# A Minibinder at the Strand Edges of LolB

The starting design was a 74-residue minibinder set against LolB, an outer-membrane lipoprotein from Burkholderiales.

Target sequence: MSLRIESEPVQTFAALFELRGSAEAGDLTLTTPIGSTLAQLHWAPGEALLKDGNHTRRFDSVDALIEAATGAAIPVGALFGWLAGRSDPVPGWKPDLAQLGNGRLQAVRESPNPRADLRIVFERS

Starting design: RNILGILLHEPGKGKAYVVLMGRDDDGTVYALRVIINYDKDKAEEIKDELFDLFEKLFEEFKKKFREIVKKKNQ

This is the structural model for those sequences.
């Protein structure tokens, strides 16, 4: 997401997302609370695109697209395995799956710098 | 319905990213993103408060998401 705003003190930015599809192929539209479109994401096998106004950017992977759209380097591919209870190896990441039964997942990125802490909460209905 | 919250915290950058999302029975996803910036030199001071904020944001998002889905189904 290239529309992030930084200021003093803590800056927060809220946006609405509408997502269709699956991890393998889908679309996501980012809007303001009043309905203005901020960005549109599209992915499919071999294709990851971000449309931001009149500009379309191509990415090499869904992970790269997600980092650009959210500003966060989340290992999306690994998350599917970790949430299913598998400790899939990801270079530099150390998952903690002990609390999956309680709807929680933690992971730490020890490399590359800077260190990152990932925490996920979820509910299934 | 699936409800998911993600916190990625980079203390060395003084930044945290929160994404909250819920998927209804029709497959529509409602999501909220919050970016939190703070003085990176205070990362240890803010750490527990950040995790507490994340949990509170998740609970509030769940309440609002469930309200939205109820209205949609009426």
């Amino acid at each position: 997401m290239s529309l992030r705003i930084e200021s003093e003190p803590v800056q927060t930015f809220a946006a609405l997302f509408e997502l269709r599809g699956s991890a393998e192929a889908g679309d996501l539209t980012l809007t303001t609370p009043i309905g203005s479109t901020l960005a549109q994401l599209h992915w499919a096998p071999g294709e990851a695109l971000l449309k931001d106004g009149n500009h379309t950017r191509r990415f090499d992977s869904v992970d790269a697209l997600i980092e650009a759209a959210t500003g966060a380097a989340i290992p999306v591919g690994a998350l599917f395995g970790w949430l299913a209870g598998r400790s899939d190896p990801v270079p530099g990441w150390k998952p903690d799956l002990a609390q999956l039964g309680n709807g929680r997942l933690q992971a730490v990125r020890e490399s590359p710098n800077p260190r990152a802490d990932l925490r996920i909460v979820f509910e299934r209905s | 319905r699936n409800i998911l919250g993600i916190l990625l915290h980079e203390p060395g950058k003084g930044k945290a990213y929160v994404v909250l999302m819920g998927r209804d029975d029709d497959g529509t996803v409602y999501a909220l993103r919050v970016i939190i910036n703070y003085d990176k030199d205070k990362a240890e001071e803010i750490k527990d408060e950040l995790f507490d904020l994340f949990e509170k944001l998740f609970e509030e998002f769940k309440k609002k998401f469930r309200e939205i889905v109820k209205k949609k189904n009426q």

The binder's first strand paired with the target strand running from Asp117 to Glu123. Its second strand reached the target loop around Gly71, its third lay across target Val10, Thr12 and Phe17, and its helix added aromatic packing and salt bridges. All structures and outcomes here were computed, and none was checked by experiment.

## Step 1: Leucine 4 to proline

Binder Leu4, which rested against target Ile120 from the first strand, became proline. Predicted binding was far worse than that of the starting design, and the change was dropped. The variant could not be placed reliably on the target. Proline lacks an amide hydrogen and restricts the backbone, so it probably distorted the pairing strand.

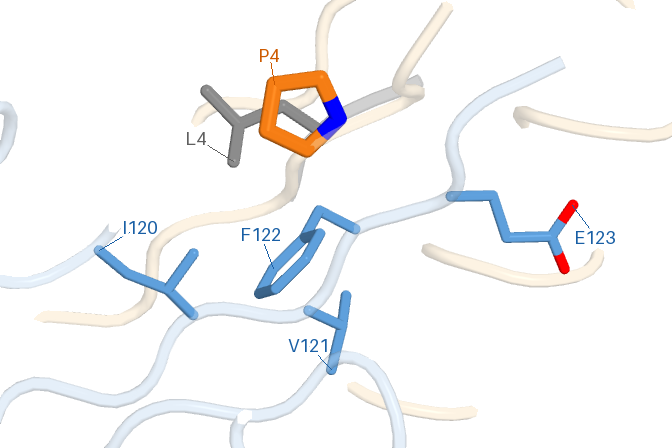
Leucine 4 to proline, overlaid on the earlier pose, with the old side chain gray, the new one orange and target Ile120 to Glu123 blue. Here and below, any dashes link polar atoms that lie close in one sampled model; the text counts only contacts that most of the models share.

## Step 2: Glutamate 55 to arginine

In the binder's helix, Glu55 formed a salt bridge with target Arg104. With arginine there, the modelled interface was less stable, so glutamate stayed. Arg55 found no lasting partner, and the binder shifted, gaining contact with target Leu3 but losing a backbone hydrogen bond to Phe17 and helix packing on Arg119 and Phe122. Replacing an attraction with a repulsion was the likely cause.

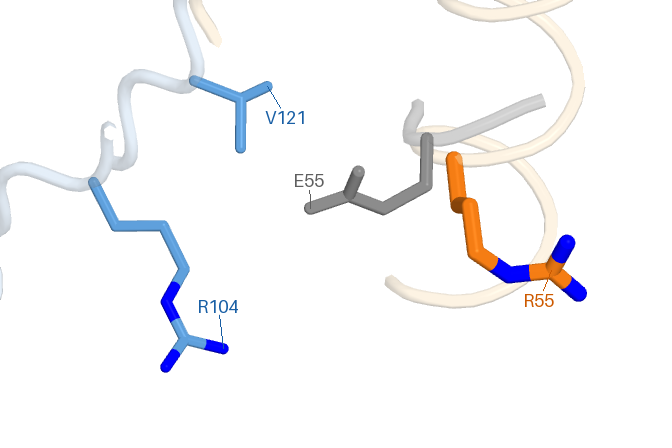
Glutamate 55 to arginine, with target Arg104 and Val121.

## Step 3: Leucine 7 to histidine

Binder Leu7 was hydrogen-bonded, backbone to backbone, to target Arg119. With histidine in its place, the binder was expected to bind far less strongly, and leucine was retained. No dependable binding arrangement emerged. Histidine can make the same backbone bond, which suggested that its polar, rigid ring was the difficulty.

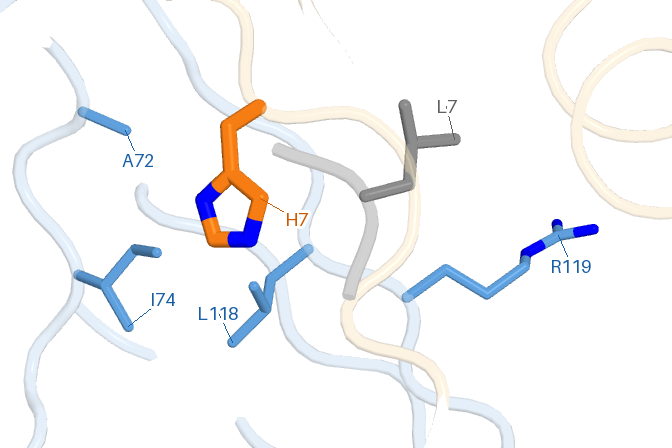
Leucine 7 to histidine, overlaid on the earlier pose, with target Ala72, Ile74, Leu118 and Arg119.

## Step 4: Isoleucine 3 to leucine

Binder Ile3 paired through its backbone with target Glu123. Changing it to leucine strengthened predicted binding, and this variant became the working design.

Leu3 kept the bond and also packed against Glu123. The binder settled differently: its Arg33 gained a backbone bond and a salt bridge to target Glu8, its Val29 moved from target Leu19 to Phe17, and its Ala31 lost the bond to Phe17. Binder Leu4 also loosened from target Ile120. The benefit may have come as much from this rearrangement as from leucine's own contact.

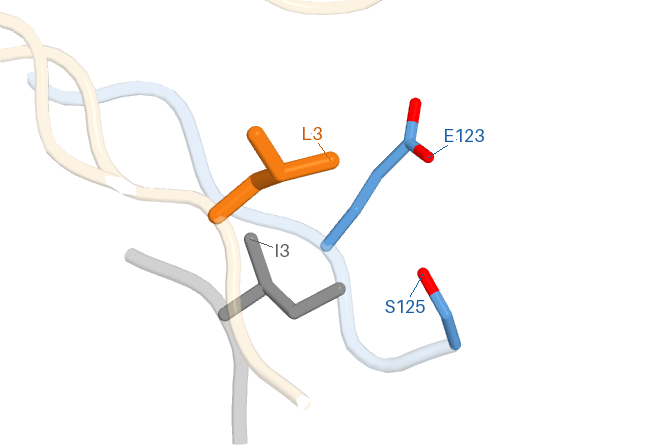
Isoleucine 3 to leucine, with target Glu123 and Ser125.

## Step 5: Valine 29 to methionine

Val29, on the binder's third strand, lay against target Phe17. Computed binding with methionine was on par with that of the working design, which kept valine. The longer side chain reached both Phe17 and Leu19 of the target, but the pose moved and the strand lost its bonds to target Glu6 and Glu8. Gain and loss apparently cancelled.

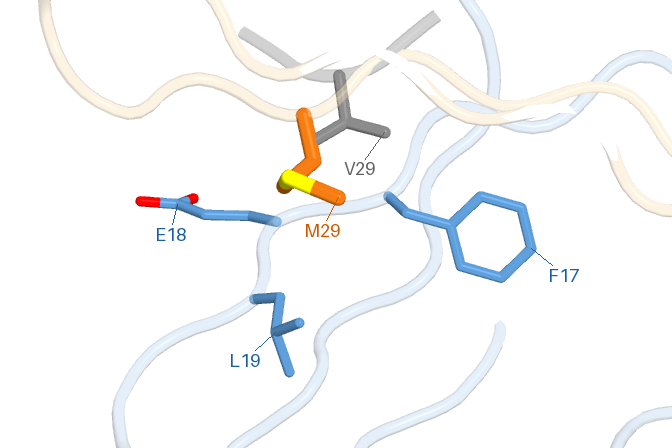
Valine 29 to methionine, with target Phe17, Glu18 and Leu19.

## Step 6: Isoleucine 6 to glutamate

Binder Ile6, in contact with target Ile120 midway along the first strand, became glutamate. The interface was predicted to be far less stable, and the change was discarded. The variant had no trustworthy pose, plausibly because pairing the strands would have buried a charge among nonpolar groups.

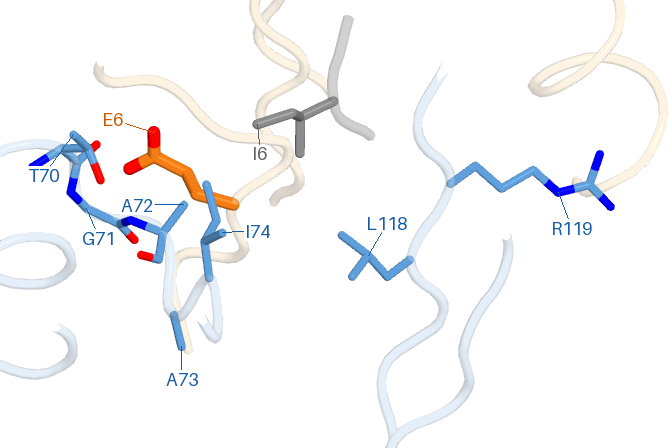
Isoleucine 6 to glutamate, overlaid on the earlier pose, with target Thr70 to Ile74, Leu118 and Arg119.

## Step 7: Tyrosine 17 to isoleucine

Tyr17, on the binder's second strand, covered target Gly71 and Ala72 and hydrogen-bonded to the Gly71 backbone. With isoleucine, the binder was expected to bind about as strongly, and tyrosine remained. Ile17 preserved the packing without the hydrogen bond, suggesting that the bond was dispensable. Elsewhere, binder Ile6 reached target Ile74, while binder Leu3 lost its packing on target Glu123.

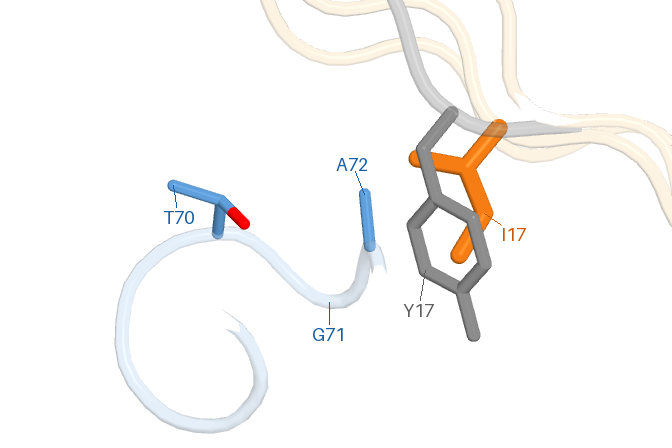
Tyrosine 17 to isoleucine, with target Thr70, Gly71 and Ala72.

## Step 8: Leucine 32 to arginine

Binder Leu32 leaned on target Val10 from the third strand. Arginine here strengthened modelled binding and was carried forward.

Arg32 kept the Val10 contact and added a hydrogen bond to target Ser7. Its hydrocarbon stem and polar tip probably suited this mixed surface. Binder Ile36 and Glu49 also gained packing on target Leu3, and binder Asn37 on target Arg4, although binder Leu3 no longer packed against target Glu123.

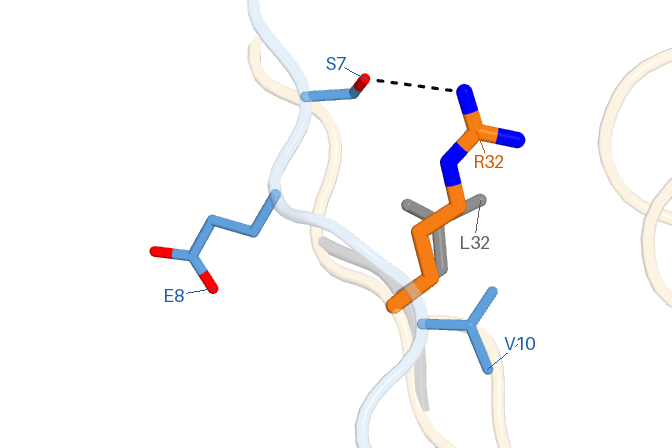
Leucine 32 to arginine, with the old binder overlaid on the new pose beside target Ser7, Glu8 and Val10.

## Step 9: Asparagine 37 to isoleucine

Binder Asn37 met target Arg4 through packing and a backbone bond. Predicted binding with isoleucine was worse than that of the working design, so asparagine stayed. Ile37 kept both contacts and also touched target Glu6, so the local picture did not explain the result. Losses elsewhere, including a backbone bond between binder Arg1 and target Ser125, may have contributed.

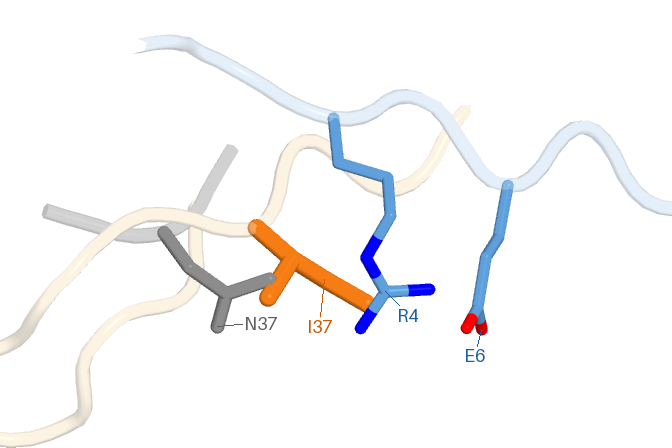
Asparagine 37 to isoleucine, with target Arg4 and Glu6.

## Step 10: Leucine 7 to arginine and glutamate 45 to valine

Binder Leu7, bonded to and packed against target Arg119, became arginine, while the helix residue Glu45, touching target Met1, became valine. The computed interface was far less stable, and neither change was kept. No reliable pose was found. The two effects could not be separated, but a positive charge beside Arg119 was the likelier culprit, given the earlier sensitivity of position 7.

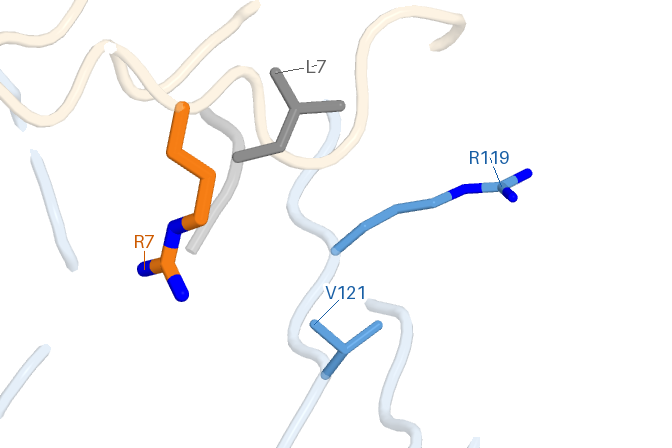
Leucine 7 to arginine, overlaid on the earlier pose, with target Arg119 and Val121.

## Step 11: Lysine 62 to tyrosine

Lys62, in the binder's helix, lay along target Glu123 and formed a salt bridge with it. With tyrosine, the binder was expected to bind less strongly, and lysine was retained. Tyr62 only grazed Glu123, and backbone bonds to target Phe13 and Ser125 disappeared. A neutral ring seemed unable to replace the charge pair.

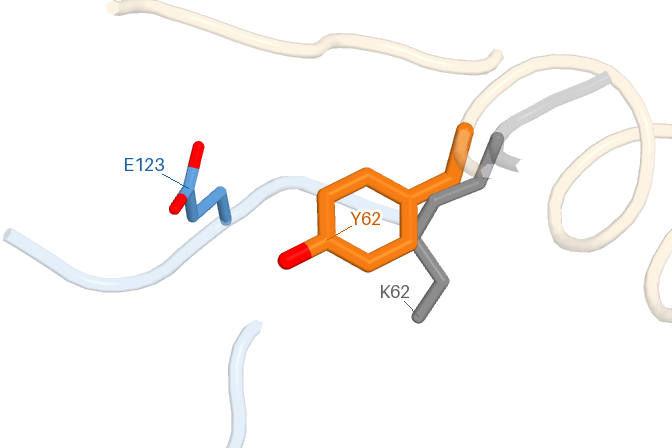
Lysine 62 to tyrosine, with target Glu123.

## Step 12: Leucine 4 to lysine

By now, binder Leu4 only brushed target Ile120, Val121 and Phe122. Changing it to lysine weakened predicted binding, and leucine stayed. Lys4 packed against Phe122, but binder Arg1 lost a backbone bond to target Ser125. Lysine fits a strand more readily than proline, yet its charge probably sat poorly among these nonpolar neighbours.

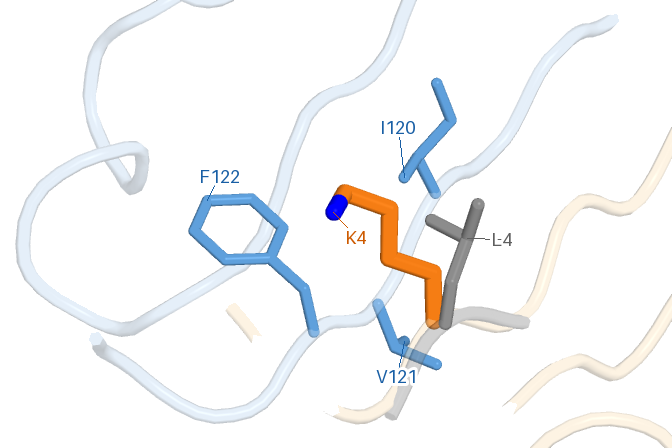
Leucine 4 to lysine, with target Ile120, Val121 and Phe122.

## Step 13: Glutamate 45 to leucine

Binder Glu45, resting on target Met1, became leucine. Modelled binding was about level with that of the working design, which kept glutamate. Leu45 still touched Met1, while binder Glu49 ceased to. The charge at position 45 appeared unnecessary, adding to the suspicion that arginine caused the decline in step 10.

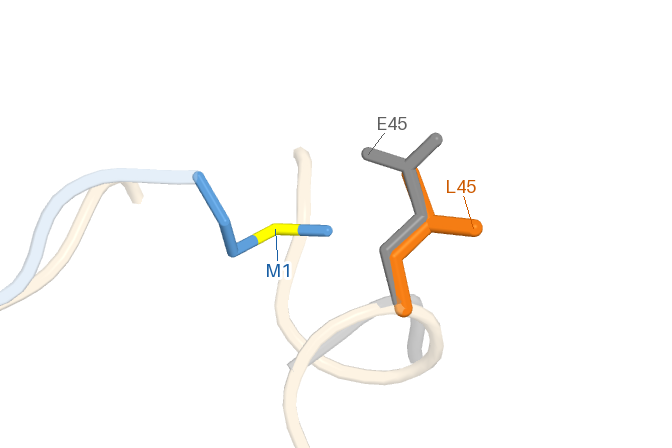
Glutamate 45 to leucine, with target Met1.

## Step 14: Leucine 7 to methionine

Binder Leu7, with its backbone bond and packing at target Arg119, became methionine. The predicted interface was about as stable as before, and leucine remained. Met7 held the bond but not the packing. Set beside histidine and arginine, this suggested that a nonpolar, adaptable side chain mattered more than that particular contact.

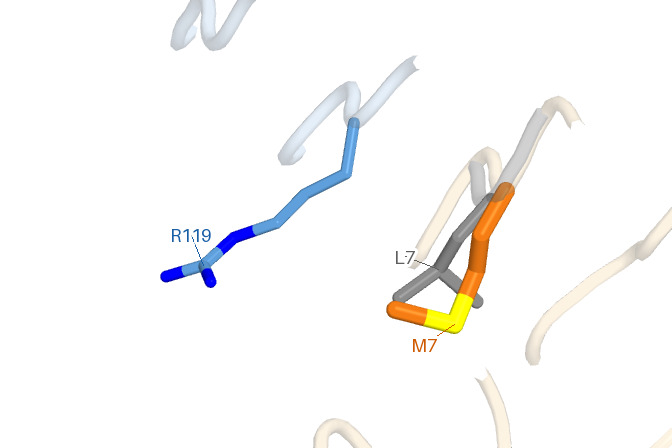
Leucine 7 to methionine, with target Arg119.

## Step 15: Valine 19 to leucine

Val19, on the binder's second strand, had no consistent contact with the target. With leucine, the binder was expected to bind more strongly, and the change entered the working design.

Binder Leu19 packed against target Thr70 and Ile74, its extra carbon probably spanning a gap that valine could not. Binder Tyr17 bonded to the target Gly71 backbone and binder Phe58 reached target Glu123, while some packing on target Met1 and Arg4 was lost.

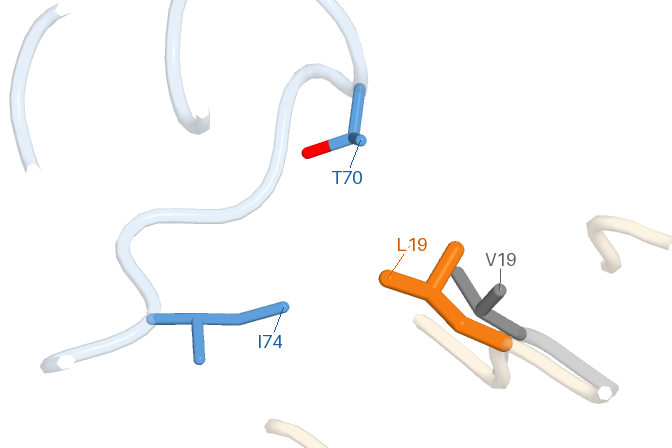
Valine 19 to leucine, with target Thr70 and Ile74.

## Step 16: Arginine 1 to serine and lysine 64 to glutamate

Binder Arg1, bonded through its backbone to target Ser125, became serine, and the helix residue Lys64, in glancing contact with target Val10, became glutamate. Together they strengthened computed binding, and both were kept.

Ser1 retained the backbone bonds and added a side-chain hydrogen bond to Ser125, whereas Glu64 still only skimmed Val10. Binder Arg33 gained packing on target Thr70, and binder Val29 left target Phe17. Serine offered the more visible explanation, but neither change was tested alone.

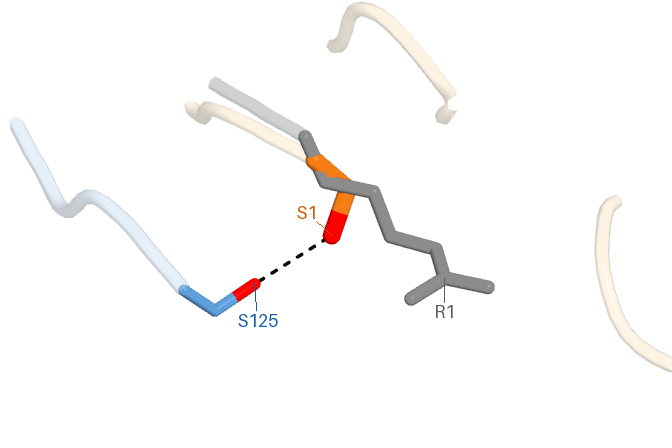
Arginine 1 to serine, with target Ser125.

## The resulting design and the target's preferences

The design from step 16 was the best overall, with predicted binding far better than that of the start and a confidently modelled interface. Its new residues were Ser1, Leu3, Leu19, Arg32 and Glu64.

Final design: SNLLGILLHEPGKGKAYVLLMGRDDDGTVYARRVIINYDKDKAEEIKDELFDLFEKLFEEFKKEFREIVKKKNQ

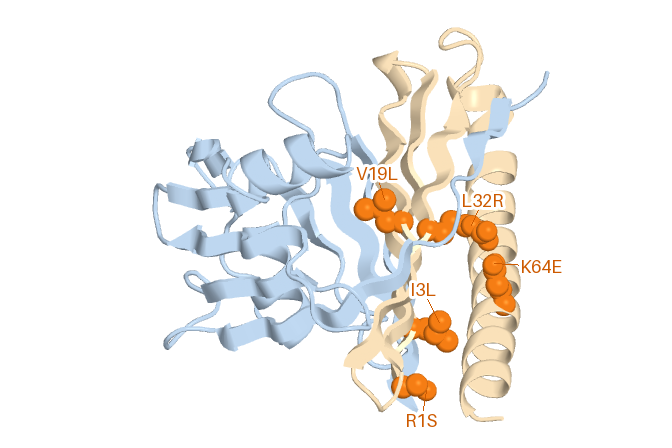
The final complex, with the target pale blue, the binder pale orange and the side chains that differ from the start as orange spheres.

The predictions favored a binder that paired with two stretches of target backbone: binder positions 1 to 9 with target Ser125 to Asp117, and binder positions 29 to 37 with target Phe13 to Arg4. On the first strand they favored leucine at 3 and nonpolar side chains at 4, 6 and 7. They also favored leucine at 19, long enough to reach target Thr70 and Ile74, and arginine at 32, able both to pack and to hydrogen-bond. In the helix, they preferred glutamate at 55 opposite target Arg104 and lysine at 62 opposite target Glu123. Binder Ser1 and Glu64 were supported only as a pair.

Binder positions 17, 29 and 45 each tolerated a nonpolar substitute without benefit. The predictions argued against isoleucine at 37, lysine at 4 and the loss of either helix salt bridge, and most strongly against proline at 4, glutamate at 6, and histidine or probably arginine at 7.